Designing a nanobody against a Streptomyces STAS domain-containing protein

The target, possibly a single domain of this protein, is: MLQLIGRRDDLVIAALEGEVDFSTSERVRAAGELLLADCRCLVLDTASLTFIDSSGITALLTLWHRLHQQQGALVLAIPDAALRQRMRYLGLDNILCVTTTLHDALAQAQVLTTAPRPRLLQGEAGPT

The starting nanobody is: QVQLQESGGGLVQAGGSLRLSCAASGNTSRILAYGWYRQAPGKERELVASILSSGGTNYADSVKGRFTISRDNAKNTVYLQMNSLKPEDTAVYYCAAGVRVILDGGGVTFDDGTYWGQGTQVTVSS

Predicted structure:
């Protein structure tokens, strides 16, 4: 389930709570789409997320895609280390902005909402 | 603390229109959504329309296409434009303001921390 917990200008803050799986993921996706009007950055706090599977991750990627189409960003605060590791295994940390804490997610969202985001620079390889 | 003052209710013939207003005062900066509820005699209070701080709106199926919720941020006022009114729209209409809202699919739920107005009567005669 998705709970709207804050808004600052075009930054929207919501909590993702409970289980997000095949039986719930479409409802979570549809709820998330309600937040995207006039939204440049959506921050999801996952501190109360108890379970997420591939259906749930697909729902998050769908929301990311819609934000991306409007030059926006999705930032995930993921305090659960196992879930952060899973995001890395799936390569999703290269697509989504992932932080450990909500505080860091909000700091990152502030940077993303105050700076231009050139489309042509996305996907540029870093120094590795 | 938030205070909500409703106005615009009254008696109207079927097919007519009314516009309800809800003026919000006090510490309104933390409000994330406004809603209009209604309660007919002997029935449970039901959500009629809601508007999120992001601008998203939602309507009960029974009022889609007839009712429009809107907001004037400069006046801290929320409106419900009610067109093509029917006798079954007769109810007390309540303004709600939420500092936290639950989203589940297309549905919006205001929780225990919700501020409520006193209500305004709408009566639609046949």
């Amino acid at each position: 389930m998705l709970q709207l917990i804050g808004r600052r200008d075009d930054l929207v803050i919501a909590a993702l709570e409970g289980e997000v799986d095949f039986s719930t993921s479409e409802r979570v996706r549809a709820a998330g789409e309600l937040l995207l009007a006039d939204c440049r950055c959506l921050v999801l706090d996952t501190a109360s997320l108890t379970f997420i599977d591939s259906s749930g991750i697909t729902a998050l990627l769908t929301l990311w895609h819609r934000l991306h189409q409007q030059q926006g960003a999705l930032v995930l605060a993921i305090p659960d280390a196992a879930l952060r590791q899973r995001m890395r295994y799936l390569g999703l940390d290269n697509i989504l902005c992932v932080t450990t804490t909500l505080h860091d997610a909000l700091a990152q969202a502030q940077v993303l909402t105050t700076a231009p985001r050139p489309r042509l620079l996305q996907g540029e390889a870093g120094p590795t | 603390q938030v205070q909500l003052q409703e106005s615009g209710g009254g008696l109207v013939q079927a097919g007519g229109s009314l516009r309800l207003s809800c003026a919000a005062s006090g510490n309104t900066s933390r409000i994330l959504a406004y809603g209009w509820y209604r309660q007919a005699p002997g029935k449970e209070r039901e959500l009629v329309a809601s508007i999120l701080s992001s601008g998203g709106t939602n309507y009960a199926d029974s009022v889609k296409g007839r009712f429009t919720i809107s907001r004037d941020n400069a006046k801290n006022t929320v409106y419900l434009q009610m067109n093509s009114l029917k006798p079954e729209d007769t109810a007390v209409y309540y303004c709600a303001a939420g500092v936290r809202v639950i989203l589940d699919g297309g549905g919006v739920t205001f929780d225990d921390g919700t501020y409520w107005g006193q209500g305004t009567q709408v009566t639609v005669s046949s």

The target site combines strand residues M1 to R7 and V12, helix residues R27, A30, A31, L34 and L35, and loop residues A37 and D38. Numbering runs sequentially along each chain, without an antibody scheme. All structures and outcomes here are computed predictions, untested by experiment.

The binder starts with all three binding loops engaged. In CDR1, L32 rests against target L4, I5 and G6. In CDR2, L52, S53 and S54 reach target R7, L34 and L35. In CDR3, R100 to G105 follow the target's opening strand and cross to its helix. Each variant mutates the incumbent, the best binder design so far.

What happens with L to Y at position 52 and I to V at position 102? The variant ranks worse than the start. Binder L52 touches target L34, and binder I102 touches target M1. Tyrosine adds bulk and valine removes some, but the model cannot place the variant reliably, so neither can be singled out.

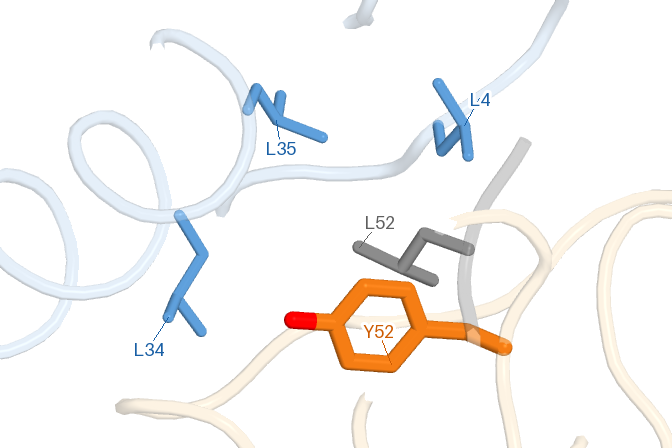
Close-up of L to Y at position 52, with the old side chain gray, the new one orange, and target L4, L34 and L35 blue. Throughout, dashed lines are the polar contacts of just the one model drawn; the discussion ignores those that don't recur across predictions.

How about I to M at position 102 with L to F at position 103? Predicted affinity decreases, and the start remains the incumbent. Binder I102 meets target M1, while binder L103 forms a backbone hydrogen bond with target L2 and nestles against A31 and L35. A rigid ring may fit poorly there, though the new arrangement is uncertain and methionine could also be responsible.

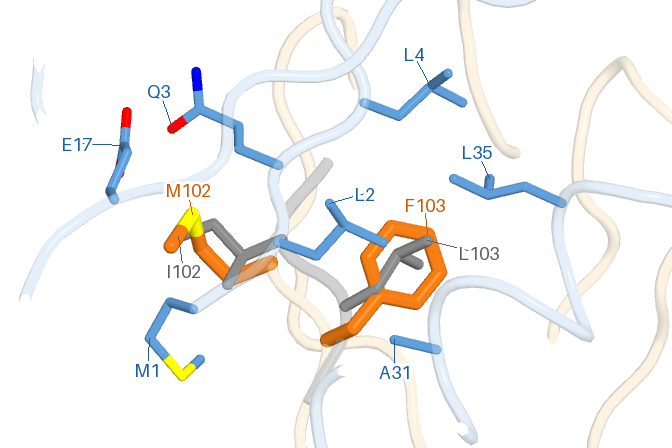
I to M at position 102 and L to F at position 103, with target residues including M1, L2, A31 and L35.

What does S to T at position 54 do? The variant ranks better and becomes the incumbent. Like serine, threonine hydrogen bonds to the backbone of target L34 and touches L35. It also reaches target V12 and gains a backbone hydrogen bond with D38. Its extra methyl group probably fills hydrophobic space while the hydroxyl keeps its partner.

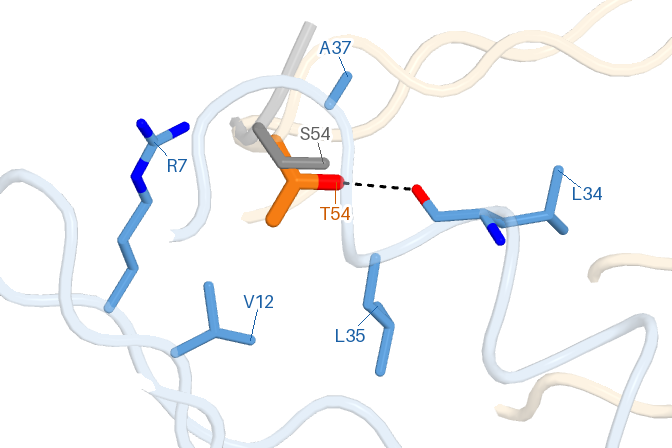
S to T at position 54, with target R7, V12, L34, L35 and A37.

And T to V at position 54? This variant is less likely to bind, by the model, so T54 stays. Valine has nearly the same shape but replaces the hydroxyl with a methyl. It keeps the contacts with target V12, L35 and D38 and adds one with R7, yet loses the hydrogen bond to L34. That bond seems worth more than the added packing.

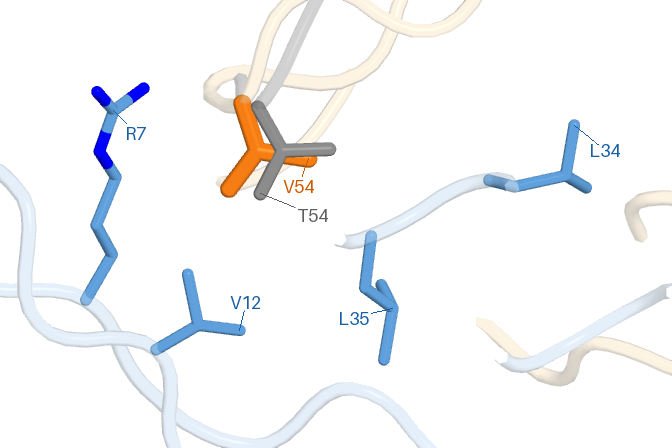
T to V at position 54, with target R7, V12, L34 and L35.

What follows from G to L at position 56 and D to E at position 104? Predicted affinity decreases sharply. In the incumbent, G56 grazes target L34 and A37, and binder D104 forms a salt bridge with target R27. Leucine might crowd the loop, or the longer glutamate might misplace the charge, but there is no dependable structure to tell.

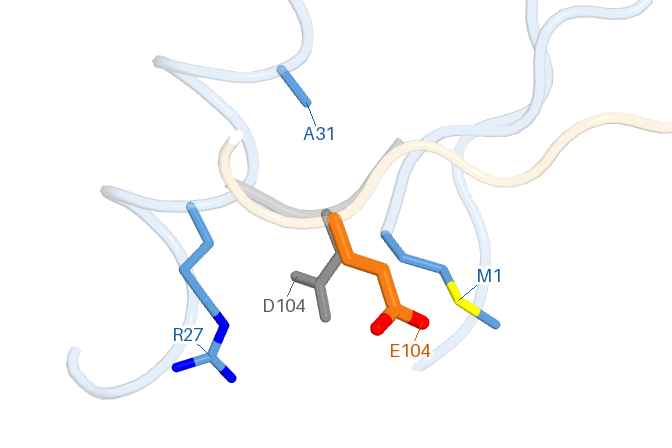
D to E at position 104, with target M1, R27 and A31.

How does T to S at position 57 fare alongside L to R at position 103? It ranks far worse, and its placement is uncertain. Binder T57 only brushes target L34, whereas binder L103 sits among target L2, A31 and L35. Burying a charge among those nonpolar residues is a plausible cause, although this pair does not isolate it.

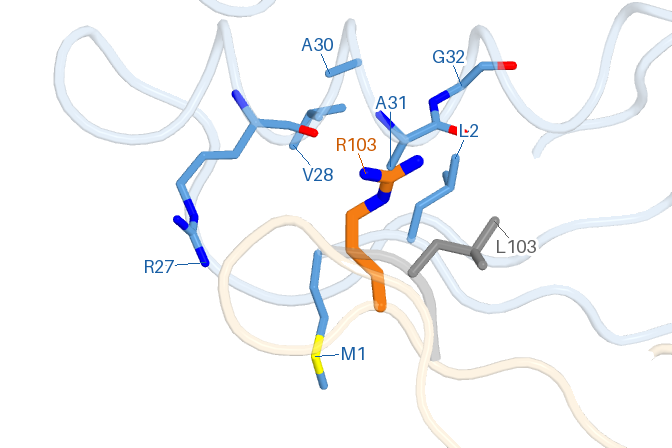
L to R at position 103, overlaid on the incumbent's pose, with target residues including L2, R27 and A31.

What about L to F at both positions 32 and 103? By the model, binding is far less likely. Binder L32 lies along target L4, I5 and G6, and binder L103 spans strand and helix. Phenylalanine is hydrophobic too, so size or shape may be the trouble, but no reliable complex emerges to confirm it.

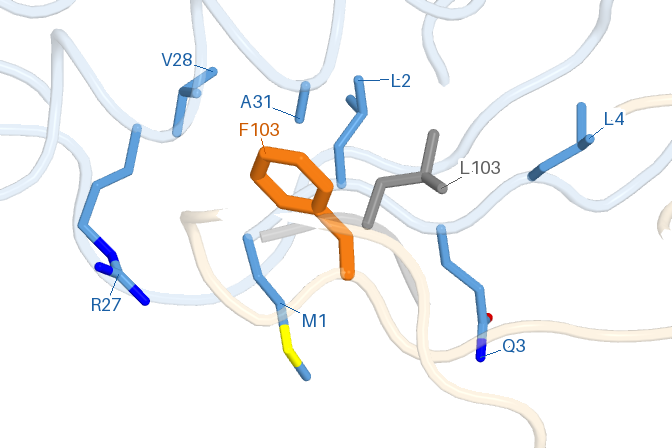
L to F at position 103, overlaid on the incumbent's pose, with target residues including L2, L4 and A31.

Where do G to T at position 106 and G to R at position 107 lead? Predicted affinity increases, and both mutations are carried forward. Binder G106 skims target A30 and L34, threonine skims only L34, and position 107 has no lasting contact before or after. The contacts do not explain the gain, though replacing two glycines may stiffen the loop.

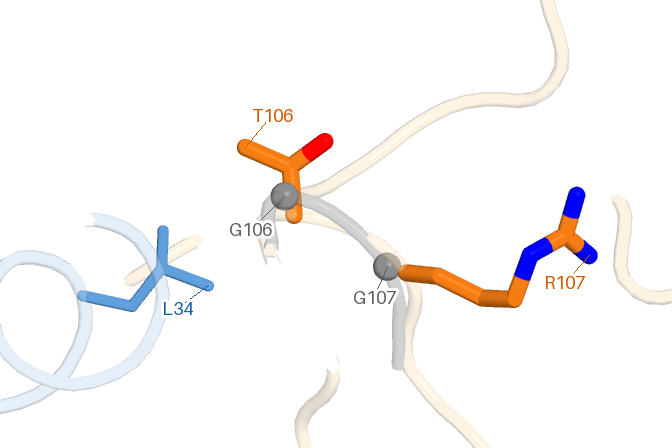
G to T at position 106 and G to R at position 107, with target L34.

What is the effect of L to F at position 32 with T to A at position 54? The variant ranks far worse than the new incumbent and has no trustworthy placement. Alanine lacks the hydroxyl that bonds to target L34 and offers less surface to V12 and L35. Phenylalanine may also disturb the fit against target L4, I5 and G6.

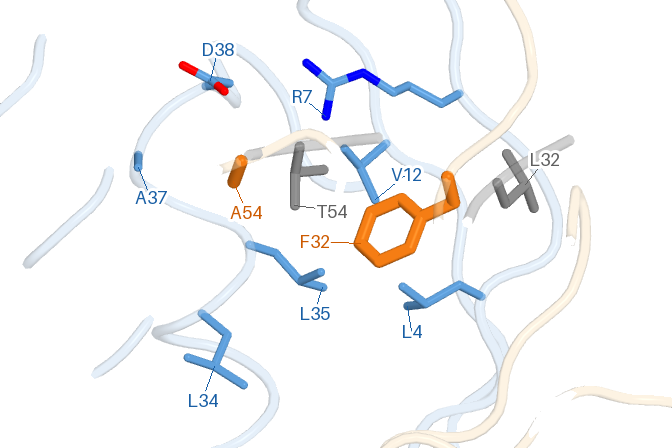
L to F at position 32 and T to A at position 54, with target residues including L4, V12, L34 and L35.

How do L to T at position 32 and L to G at position 52 compare? They bring a large decrease in predicted affinity, leaving the binding geometry unresolved. The first leucine covers target L4, I5 and G6, and the second covers target L34. Shrinking both presumably removes hydrophobic contact from strand and helix at once.

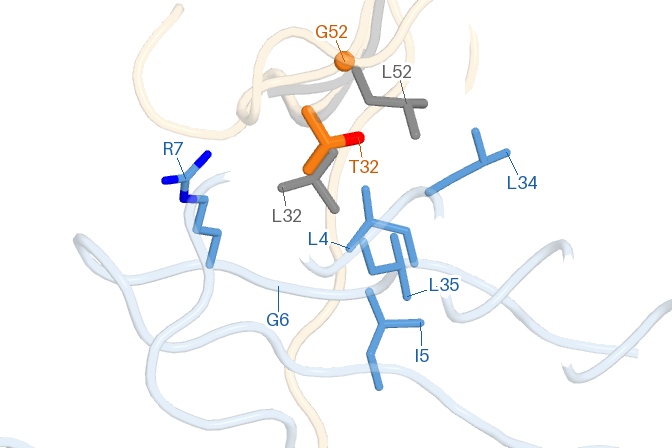
L to T at position 32 and L to G at position 52, overlaid on the incumbent's pose, with target L4 to R7, L34 and L35.

What comes of V to I at position 101 and G to E at position 105? The pair ranks worse. Position 101 keeps its backbone hydrogen bond with target L4, and position 105 keeps those with target R27 and A31. Glutamate also leans against R27, but binder R100 stops resting on target Q3. A small shift of the loop may outweigh the added contact.

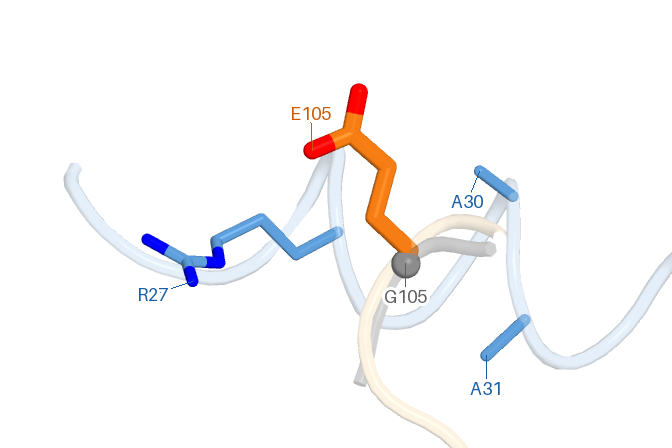
G to E at position 105, with target R27, A30 and A31.

What does D to S at position 104 do alone? Predicted affinity decreases. The salt bridge with target R27 gives way to faint contact with R27 and A31, and binder R100 loses a hydrogen bond to target Q3. Serine is short and neutral, so the result suggests that aspartate's charge helps secure this loop.

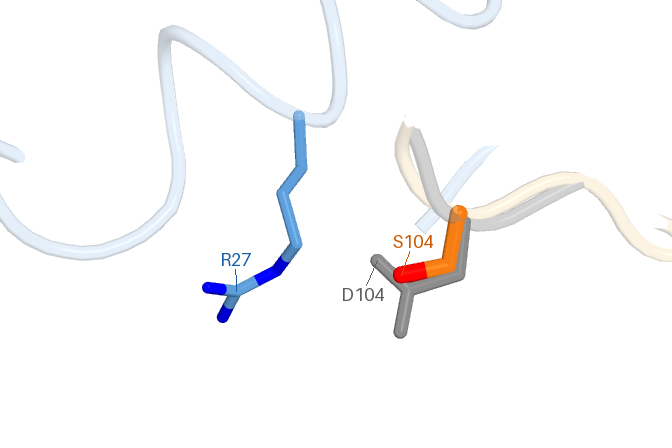
D to S at position 104, with target R27.

How about L to M at position 32 and V to G at position 101? The model finds this variant far less likely to bind and cannot settle its position. Methionine is more flexible than the leucine lying against target L4, I5 and G6. Glycine could in principle keep valine's backbone bond with target L4, but it favors strand geometry less. Either mutation may loosen the fit.

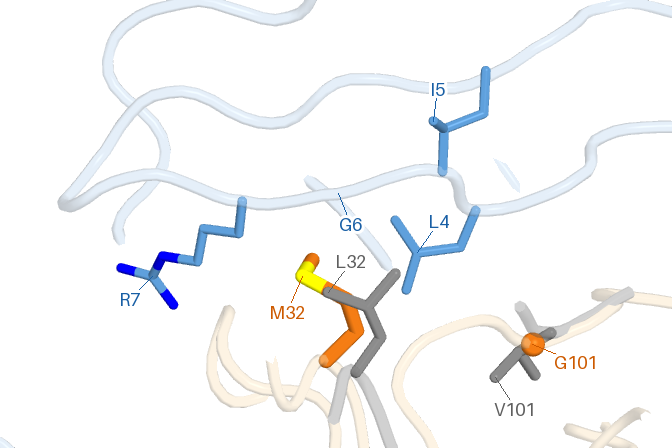
L to M at position 32 and V to G at position 101, with target L4, I5, G6 and R7.

What happens with R to H at position 100 and G to S at position 105? The variant ranks far worse. Histidine stays against target I5 but loses arginine's hydrogen bond and packing with Q3. Serine touches target R27 and keeps that backbone bond, but loses the one to A31. Binder I102 also loses contact with target Q3, while binder V101 gains packing against target L4. The losses at both ends of this stretch probably dominate.

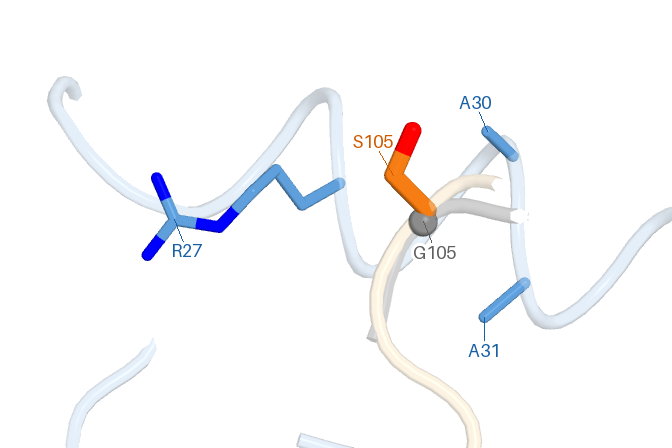
G to S at position 105, with target R27, A30 and A31.

And G to A at position 98 with T to I at position 109? Binding becomes more likely, by the model, and this variant takes over as incumbent. Neither position touches the target consistently, before or after, but binder V101 gains packing against target L4. The benefit may be indirect, through the shape of CDR3, and cannot be assigned to one mutation.

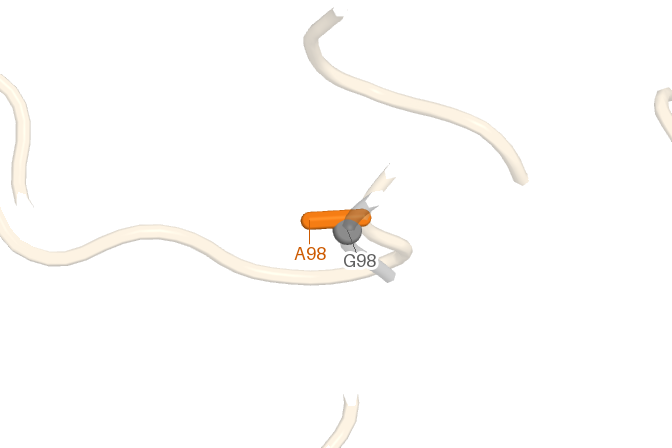
G to A at position 98, with no target residue near enough to draw.

What follows from T to V at position 54 with L to V at position 103? Predicted affinity decreases greatly. Binder V54 again gains contact with target R7 and forfeits the hydrogen bond to L34. Binder V103 keeps its backbone bond with target L2, but its shorter side chain reaches only A31, giving up L2 and L35. The drop is larger than with V54 alone on an earlier incumbent, hinting that leucine's reach matters too.

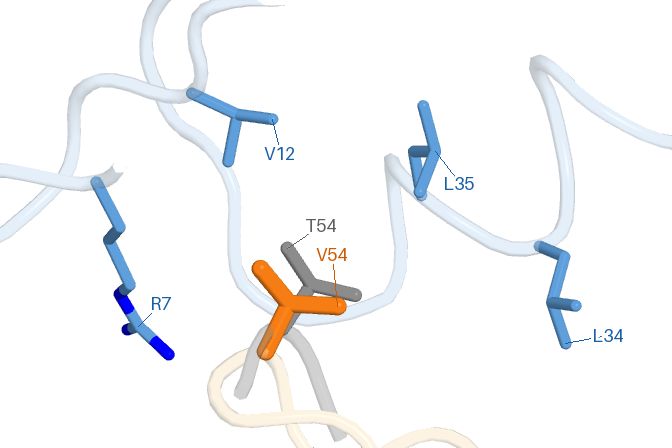
T to V at position 54, with target R7, V12, L34 and L35.

How does L to M at position 103 fare by itself? It ranks worse, so L103 stays. Methionine keeps the backbone bond with target L2 and the contacts with A31 and L35, but trades packing against L2 for L34. Binder V101 also loses its packing against target L4. Branched leucine seems better at holding strand and helix together.

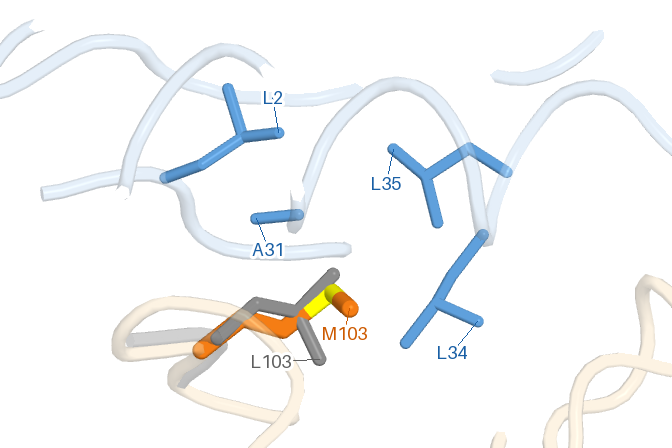
L to M at position 103, with target L2, A31, L34 and L35.

What about N to S at position 58 and V to P at position 99? Predicted affinity increases, and both are kept. Position 58 has no persistent target contact in either form. Binder V99 lightly touches target I5, while proline brushes both L4 and I5, and binder L52 gains contact with target L4. Proline may brace CDR3 in a suitable shape, though the serine could contribute.

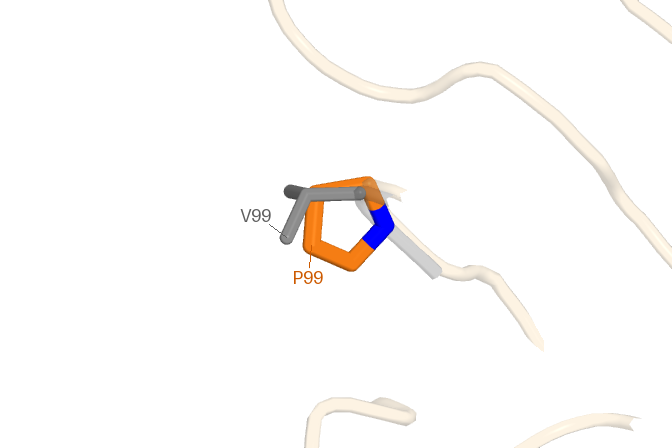
V to P at position 99, with no target residue near enough to draw.

This variant is the best overall and ranks far better than the start, with a confidently predicted interface. It carries T54, S58, A98, P99, T106, R107 and I109, and its sequence is: QVQLQESGGGLVQAGGSLRLSCAASGNTSRILAYGWYRQAPGKERELVASILSTGGTSYADSVKGRFTISRDNAKNTVYLQMNSLKPEDTAVYYCAAAPRVILDGTRVIFDDGTYWGQGTQVTVSS

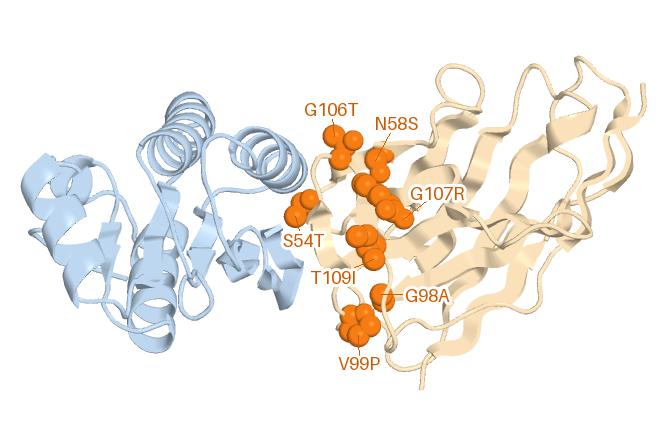
The whole final complex, with the target pale blue, the binder pale orange and the side chains that differ from the start as orange spheres.

Against this target, the predictions favor a CDR3 that makes backbone hydrogen bonds to both strand and helix: binder V101 with target L4, binder L103 with target L2, and binder G105 with target R27 and A31. They prefer leucine at position 103, among target L2, A31 and L35, and aspartate at 104, opposite target R27. At position 54 they prefer threonine, which combines a hydroxyl for the backbone of target L34 with packing against V12 and L35.

They also favor keeping binder L32, L52, R100 and I102 against the target's strand and L34, although these positions are only mutated in pairs. The changes to avoid are removing the hydroxyl at 54, removing the charge at 104 and, on less direct evidence, replacing G105 or making the interface leucines aromatic, charged or smaller. Apart from T54, the predicted gains come from pairs of mutations with little or no target contact, mostly flanking the binding stretch of CDR3, where less flexible residues may help hold the loop in shape.